Side-chain swaps in a minibinder against proteasome assembly chaperone 4-like

The starting design is an 82-residue minibinder that lays two helices across the strands and neighboring loops of its target, proteasome assembly chaperone 4-like from Schistocerca. All structures and binding effects here are computed rather than measured, so they may be mistaken.

Target sequence: MTSSVQTVTEVEPSVELLSFQEVLCEKLIIYQVLRLQDSIFIWIGSSENPAMEDLSLAIQTQYSDKPMETRILGVGNEDNSTTLANHIARKINQPAYVSMNVPFDRLLFPAIEKRLFEEIKQCPKKFNL

Starting binder sequence: DDDDDIEYLKEIINKAIELLLILKKYKDYLAPELIEATRALLRKVIKILKELSKKDDSKEVKYYKKIVKELAEEFGVEADFN

Co-folded model of the target and the binder:
């Protein structure tokens, strides 16, 4: 198990950038989390091909049990960015932009999500919790 | 159905612009990988907006072009809607 390197940069009292990485399924996965006053943006990708191929927004509202979802970029049957955005928006009760830029892999996506939620559990204040 | 597609593209562009404005505001703090990913996002938005402008000549689309040109200049991305 490789250790992750975490960098936190406070920009404003309620705005922070959290950067960390992990080797998951033999791939180096990079997380860039921008915590905003009233929302969050999470970019997940690799250093080999920095991209924004998928991008989804999920918004928890008072009018529905489920977040409102918008797939801003991406096509196809696998919509892991929207799935993760939904989970994050429900967890933090704030809008969540999620961009996950790794090839689809049934083992990798659960590992990516698990690692992110472990970070949330360890450092809830970094996610507006 | 064609009107639904246009409104869908406008919503996508609007949401992408909202994110791009946030990324611009905090540009100096972003990791290099995210800067490159932001450029990639911006190129995709430019492509979508170019296609949208072939179908819709509204003031709203002209406004999106103006904002996207400013974002492109900020991030060093070429924007051409011709």
């Amino acid at each position: 198990m490789t250790s992750s390197v975490q960098t936190v940069t406070e920009v404003e009292p309620s705005v922070e950038l959290l950067s960390f990485q992990e080797v998951l399924c033999e791939k180096l996965i990079i997380y860039q989390v921008l915590r905003l006053q009233d929302s969050i943006f999470i970019w997940i990708g690799s250093s080999e091909n920095p991209a924004m191929e998928d991008l989804s927004l999920a918004i928890q509202t008072q009018y529905s049990d489920k977040p409102m979802e918008t797939r801003i970029l991406g096509v196809g049957n696998e919509d892991n960015s929207t799935t993760l955005a939904n989970h994050i928006a429900r967890k933090i009760n704030q809008p969540a932009y999620v961009s996950m830029n790794v090839p689809f892999d049934r083992l990798l996506f659960p590992a990516i999500e698990k690692r992110l939620f472990e970070e949330i559990k360890q450092c809830p204040k970094k996610f507006n919790l | 159905d064609d009107d639904d597609d246009i409104e869908y593209l406008k919503e996508i562009i609007n949401k992408a612009i909202e994110l791009l404005l946030i990324l611009k505001k905090y540009k100096d703090y972003l990791a290099p990988e995210l800067i490159e990913a932001t450029r990639a996002l911006l190129r995709k938005v430019i492509k979508i907006l170019k296609e949208l402008s072939k179908k819709d000549d509204s003031k709203e689309v002209k406004y999106y072009k103006k904002i996207v040109k400013e974002l492109a200049e900020e991030f060093g991305v070429e924007a051409d809607f011709n």

On helix 1, the binder's Leu19 and Leu23 cover target Phe41, while its Ile12 and Lys15 meet target Ile72 and its Ile22 and Tyr26 reach target Leu36. On helix 2, the binder's Glu33, Leu34 and Ala37 gather around target Trp43. The following turns run beside the target loop from Pro50 to Glu53. This design is the first lead, and every swap names a binder residue.

1. What follows from Leu23Ser and Tyr26Asn, when the leucine rests on target Phe41 and the tyrosine on target Val11, Val15, Leu34 and Leu36? Predicted affinity decreases sharply. The calculation finds no reliable placement for the binder, probably because two small polar side chains cannot cover this hydrophobic surface.

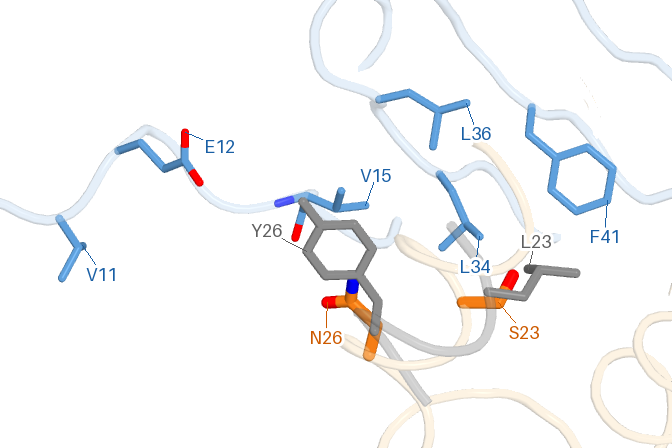
Leu23Ser and Tyr26Asn near target Val15, Leu36 and Phe41, with old side chains gray, new ones orange and target residues blue. Throughout, dashed lines are the polar contacts of just the one model drawn; the text counts only contacts that most of the models share.

2. Binder Ile12 and Lys15 both touch target Ile72, and the lysine also meets target Leu57. How do Ile12Glu and Lys15Glu fare? The variant is disfavored by the calculation. Its position on the target is uncertain, but two neighboring carboxylates are plausibly poor replacements for hydrocarbon packing against a nonpolar patch.

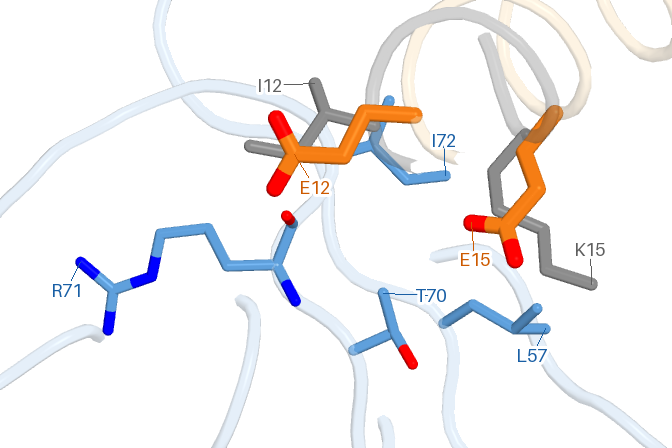
Ile12Glu and Lys15Glu beside target Leu57, Thr70 and Ile72.

3. What is the effect of Lys25Tyr, Glu33Pro and Leu34Phe? The lysine only grazes target Glu12, the glutamate lies against target Ile30, Trp43, Ser47 and Pro50, and the leucine meets target Gln32, Phe41 and Trp43. Predicted binding is reduced. With no dependable model of the complex, the cause is open, though proline or the bulkier ring might disturb how the start of helix 2 fits.

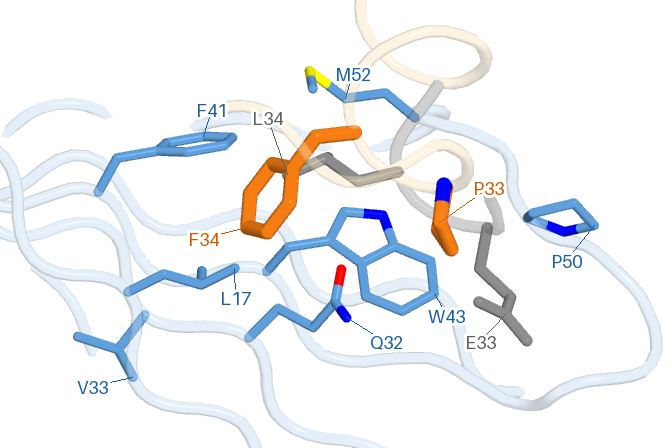
Glu33Pro and Leu34Phe with target Gln32, Phe41, Trp43 and Pro50.

4. Binder Lys15 contacts target Leu57 and Ile72, binder Tyr29 touches target Val11, and binder Lys44 lies on target Leu73 while forming a salt bridge with target Glu53. What do Lys15Glu, Tyr29Asn and Lys44Phe do? This variant is predicted to bind more weakly. No trustworthy arrangement emerges, and putting polar groups against nonpolar patches while removing the salt bridge may be responsible.

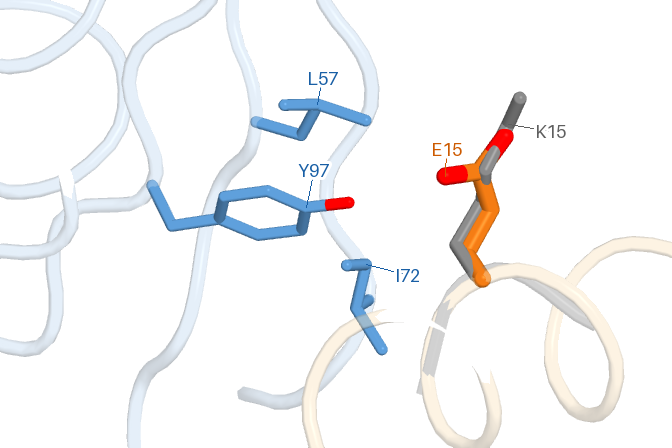
Lys15Glu near target Leu57, Ile72 and Tyr97.

5. How do Tyr29Leu and Ile48Met compare with a tyrosine that rests on target Val11 and an isoleucine that hardly reaches target Leu73? Predicted affinity increases greatly, and both swaps pass into the current lead. Binder Leu29 now sits against target Val15 and binder Met48 against target Leu73, while binder Ala40 picks up target Ala51. Contacts from helix 2 to target Gln32 and Met52 thin out. A better hydrophobic fit at both ends of the interface is a likely reason, though neither swap is tested alone.

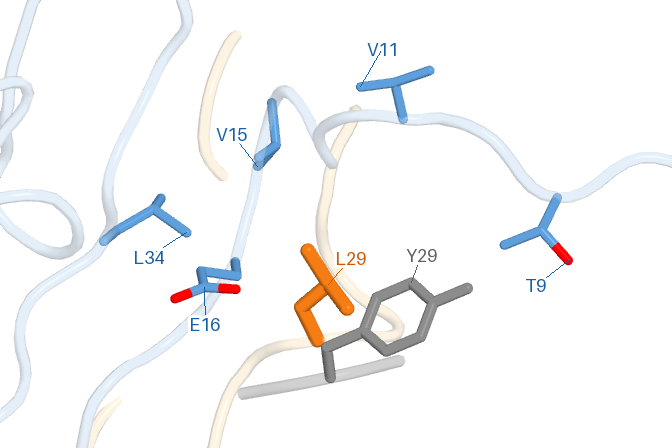
Tyr29Leu among target Val11, Val15 and Leu34.

6. In the current lead, Ala40 touches target Ala51, Leu41 nestles among target Met52, Leu55 and Leu73, and Met48 meets that same Leu73. What comes of Ala40Met, Leu41Phe and Met48Ile? The combination is strongly disfavored by the calculation. The larger residues at 40 and 41 keep the same partners, while the restored isoleucine again only skims target Leu73. Crowding in the middle of the helix, lost reach at its end, or both could account for this.

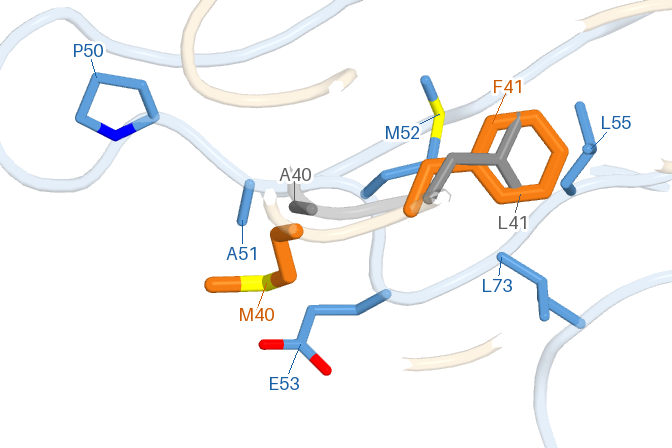
Ala40Met and Leu41Phe facing target Ala51, Met52, Leu55 and Leu73.

7. What happens with Ile22Val, Ala31Gly and Leu34Ile? The isoleucine lies on target Leu36, the alanine brushes target Leu17 and Gln32, and the leucine spans target Phe41 and Trp43. Predicted binding is greatly reduced. Binder Val22 keeps its partner, but binder Ile34 trades target Phe41 for Gln32. A side chain that branches close to the backbone may fit the two aromatic rings less well, although the other swaps could contribute.

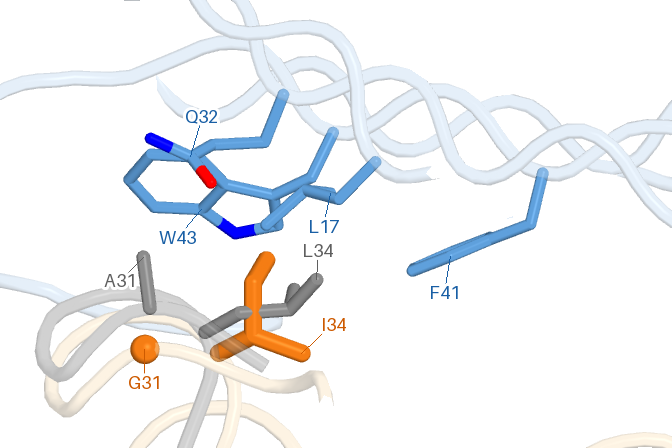
Ala31Gly and Leu34Ile with target Leu17, Gln32, Phe41 and Trp43.

8. Binder Lys15 stretches over target Leu57, Thr70 and Ile72, and binder Leu41 meets target Met52, Leu55 and Leu73. Where do Lys15Phe and Leu41Ala leave the design? Predicted affinity decreases. The phenylalanine retains the lysine's partners, whereas the alanine reaches only target Met52. Packing lost at position 41, with no neighboring swap to compensate, is a reasonable explanation.

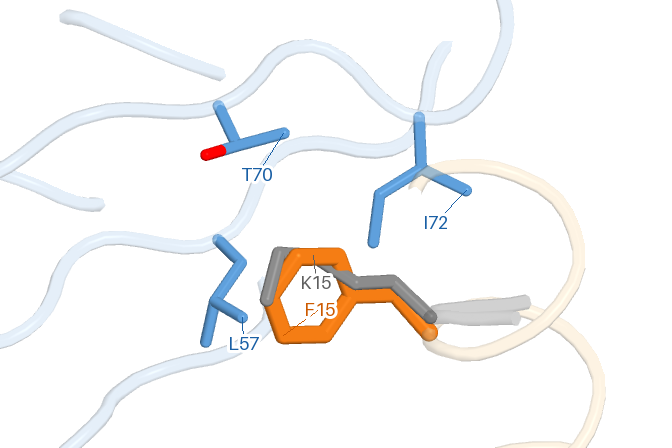
Lys15Phe over target Leu57, Thr70 and Ile72.

9. How does the calculation treat Tyr26Phe and Lys44Gly, given that the tyrosine touches target Val15 and Leu36, and the lysine pairs with target Glu53 and leans on target Leu73? The variant is predicted to bind much more weakly. Binder Phe26 loses target Leu36, and binder Gly44 makes no lasting contact. Glycine also tends to destabilize helices, so the cost may go beyond the missing contacts.

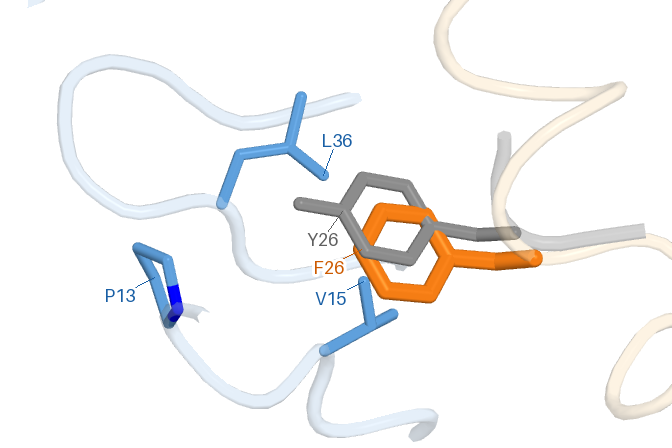
Tyr26Phe beside target Pro13, Val15 and Leu36.

10. Binder Leu29 sits on target Val15, and binder Glu33 lies along target Trp43, Ser47 and Pro50. What results from Leu29Val and Glu33Ser? Predicted affinity decreases steeply. The valine touches target Val11 instead, and the serine gives up the glutamate's packing for a hydrogen bond to target Gln32. That bond apparently cannot repay what the two shorter side chains lose.

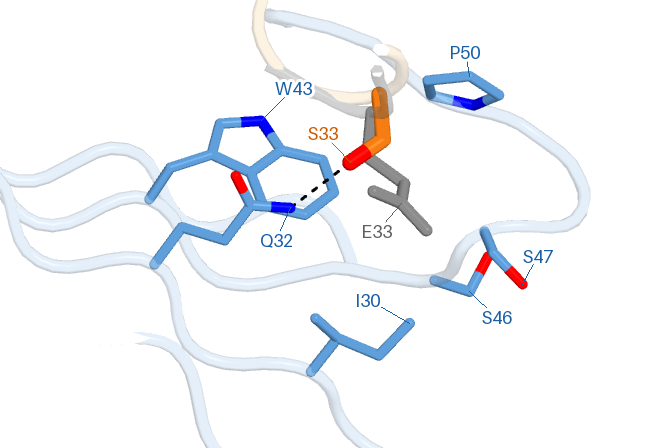
Glu33Ser near target Gln32, Trp43, Ser47 and Pro50.

11. What do Ala40Asp, Leu41Ala and Lys44His bring? The alanine contacts target Ala51, the leucine target Met52, Leu55 and Leu73, and the lysine target Leu73 and its salt-bridge partner Glu53. This variant is predicted to bind more tightly, and all three swaps join the current lead. Binder Asp40 forms a hydrogen bond to the backbone of target Met52, binder Ala37 and Ala41 both touch that methionine, and binder His44 rests against target Glu53. The new bond and a closer fit to the loop may outweigh the lost packing, the lost salt bridge and the aspartate's proximity to the like-charged Glu53. No single swap can take the credit.

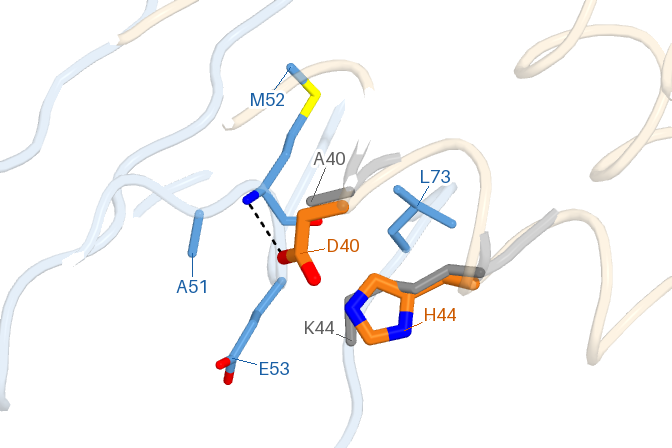
Ala40Asp and Lys44His alongside target Ala51, Met52, Glu53 and Leu73.

12. Binder Asp5 has no persistent contact with the target, and binder Ala31 only brushes target Leu17 and Gln32. How do Asp5Glu and Ala31Gly fare? Predicted binding is essentially unchanged, and neither swap is kept. The new residues stay as peripheral as the old ones, which probably explains the tolerance.

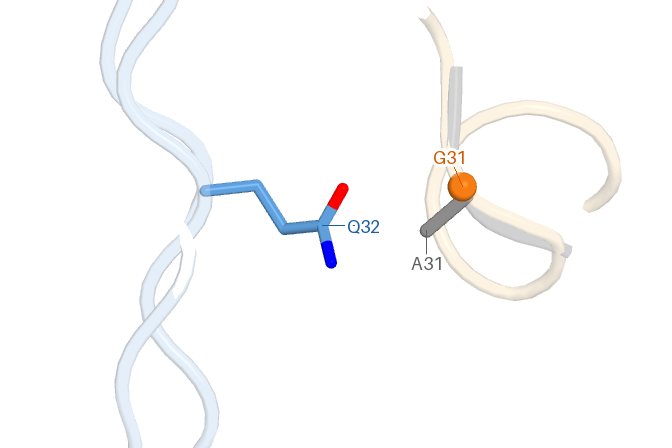
Ala31Gly next to target Gln32.

13. What if Ala31Gly, at that same lightly touching position, accompanies Lys15Phe, where the lysine covers target Leu57, Thr70 and Ile72? Predicted affinity stays about level, so the current lead stands. The ring meets the same partners as the lysine, suggesting that position 15 needs a long nonpolar surface more than a positive charge. This also points toward Leu41Ala as the liability in variant 8, where Asp40 and His44 are absent from the binder.

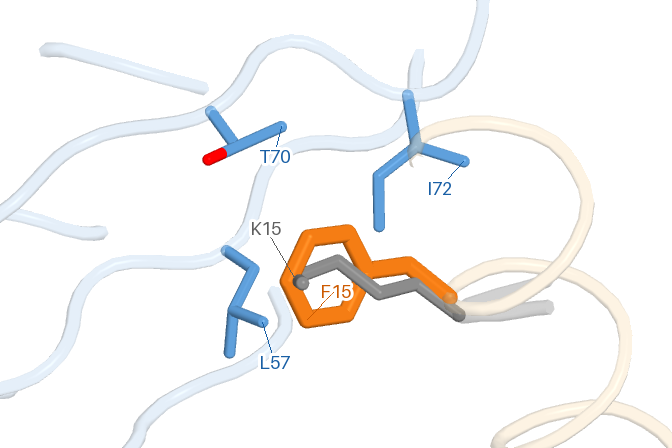
Lys15Phe against target Leu57, Thr70 and Ile72.

14. Binder Tyr26 touches target Val15 and Leu36, binder Ala37 tucks against target Trp43, Ala51 and Met52, and binder His44 meets target Glu53. What follows from Tyr26Phe, Ala37Trp and His44Trp? The variant is heavily disfavored by the calculation. Both tryptophans find new partners, and binder Trp37 even forms hydrogen bonds to target Ser99 and the backbone of target Met52 and Asp54. However, the binder shifts, its Leu19 leaving target Tyr97 and its Leu23 leaving target Phe41. The added bulk probably levers it out of its seat.

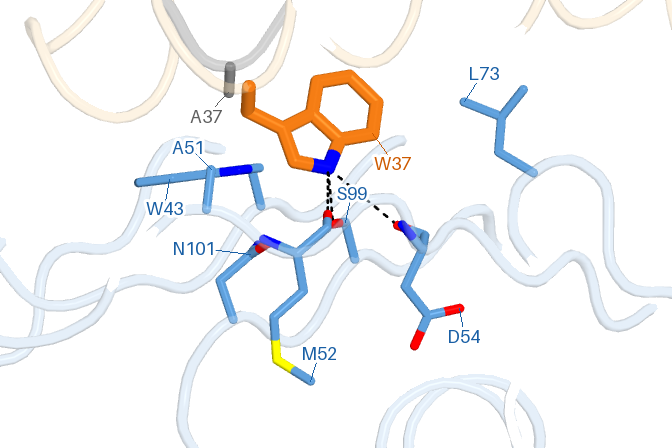
Ala37Trp amid target Trp43, Met52, Asp54 and Ser99.

15. What is the outcome of Lys15Asn, Leu34Phe and Ala37Val? The lysine spans target Leu57, Thr70 and Ile72, the leucine target Phe41 and Trp43, and the alanine target Trp43, Ala51 and Met52. Predicted binding is sharply reduced. The asparagine loses target Thr70, and although the two larger residues gain partners, binder Glu33 comes away from target Ile30, Trp43 and Ser47. Extra volume here seems to displace existing packing.

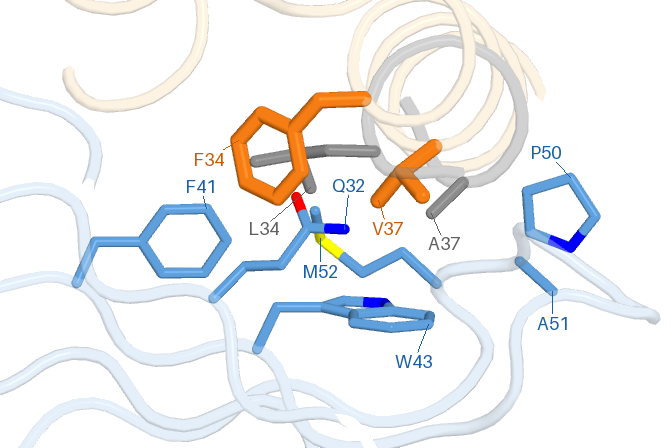
Leu34Phe and Ala37Val with target Phe41, Trp43, Pro50 and Met52.

16. Binder Lys15 lies across target Leu57, Thr70 and Ile72, while binder Ala16 and Met48 graze that isoleucine, the methionine now only skimming target Leu73 as well. How do Lys15Ile, Ala16Gln and Met48Tyr perform? They are predicted to make the design bind far more weakly. The glutamine adds packing and a hydrogen bond to the backbone of target Ile72, but binder Ile15 keeps only Ile72 of its target partners, and binder Tyr48 has no stable contact. Those losses may outweigh the gain.

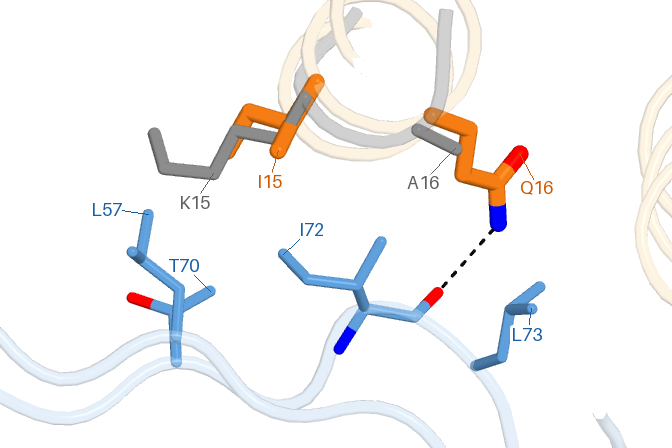
Lys15Ile and Ala16Gln near target Leu57, Thr70, Ile72 and Leu73.

17. What comes of Ile12Ala, Leu30Glu and Asp40Ile, when the isoleucine rests on target Ile72, the leucine lightly touches target Leu17, and the aspartate bonds to the backbone of target Met52? Predicted affinity decreases greatly. The binder cannot be placed with confidence, so any explanation is tentative. An isoleucine side chain cannot make the aspartate's hydrogen bond, and the other two swaps remove hydrophobic surface.

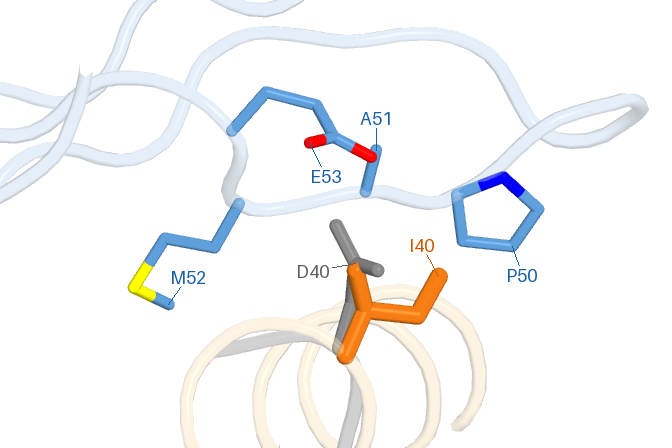
Asp40Ile beside target Pro50, Ala51, Met52 and Glu53.

The best design overall is variant 11, which carries Tyr29Leu, Ala40Asp, Leu41Ala, Lys44His and Ile48Met. Its interface is modelled with confidence, and it is predicted to bind much more tightly than the starting design.

Final binder sequence: DDDDDIEYLKEIINKAIELLLILKKYKDLLAPELIEATRDALRHVIKMLKELSKKDDSKEVKYYKKIVKELAEEFGVEADFN

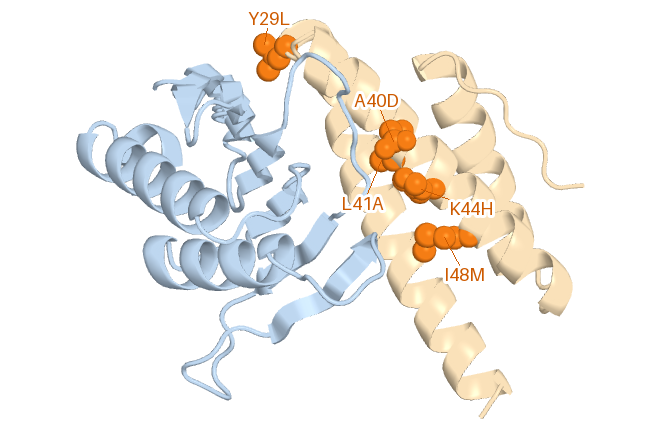
The final complex, with the target pale blue, the binder pale orange and the side chains that differ from the start as orange spheres.

Against this target, the predictions favor broad nonpolar coverage of the strands, supplied by binder Ile12, Leu19, Ile22, Leu23 and Tyr26, with lysine or phenylalanine at 15. Leucine at 29 and methionine at 48 are favored as a pair. Around target Trp43, the preferred binder residues are a long glutamate at 33, leucine at 34 and a small alanine at 37. Along the target loop from Ala51 to Glu53, binder Asp40, Ala41 and His44 are favored together, combining a hydrogen bond to the backbone with compact packing.

Binder positions 5 and 31 tolerate the modest swaps tried. The predictions argue against combinations that put acidic or small polar groups on the nonpolar contacts of helix 1, add bulk at 34 and 37, or place glycine at 44. They favor keeping both helices seated over adding contacts that displace existing ones.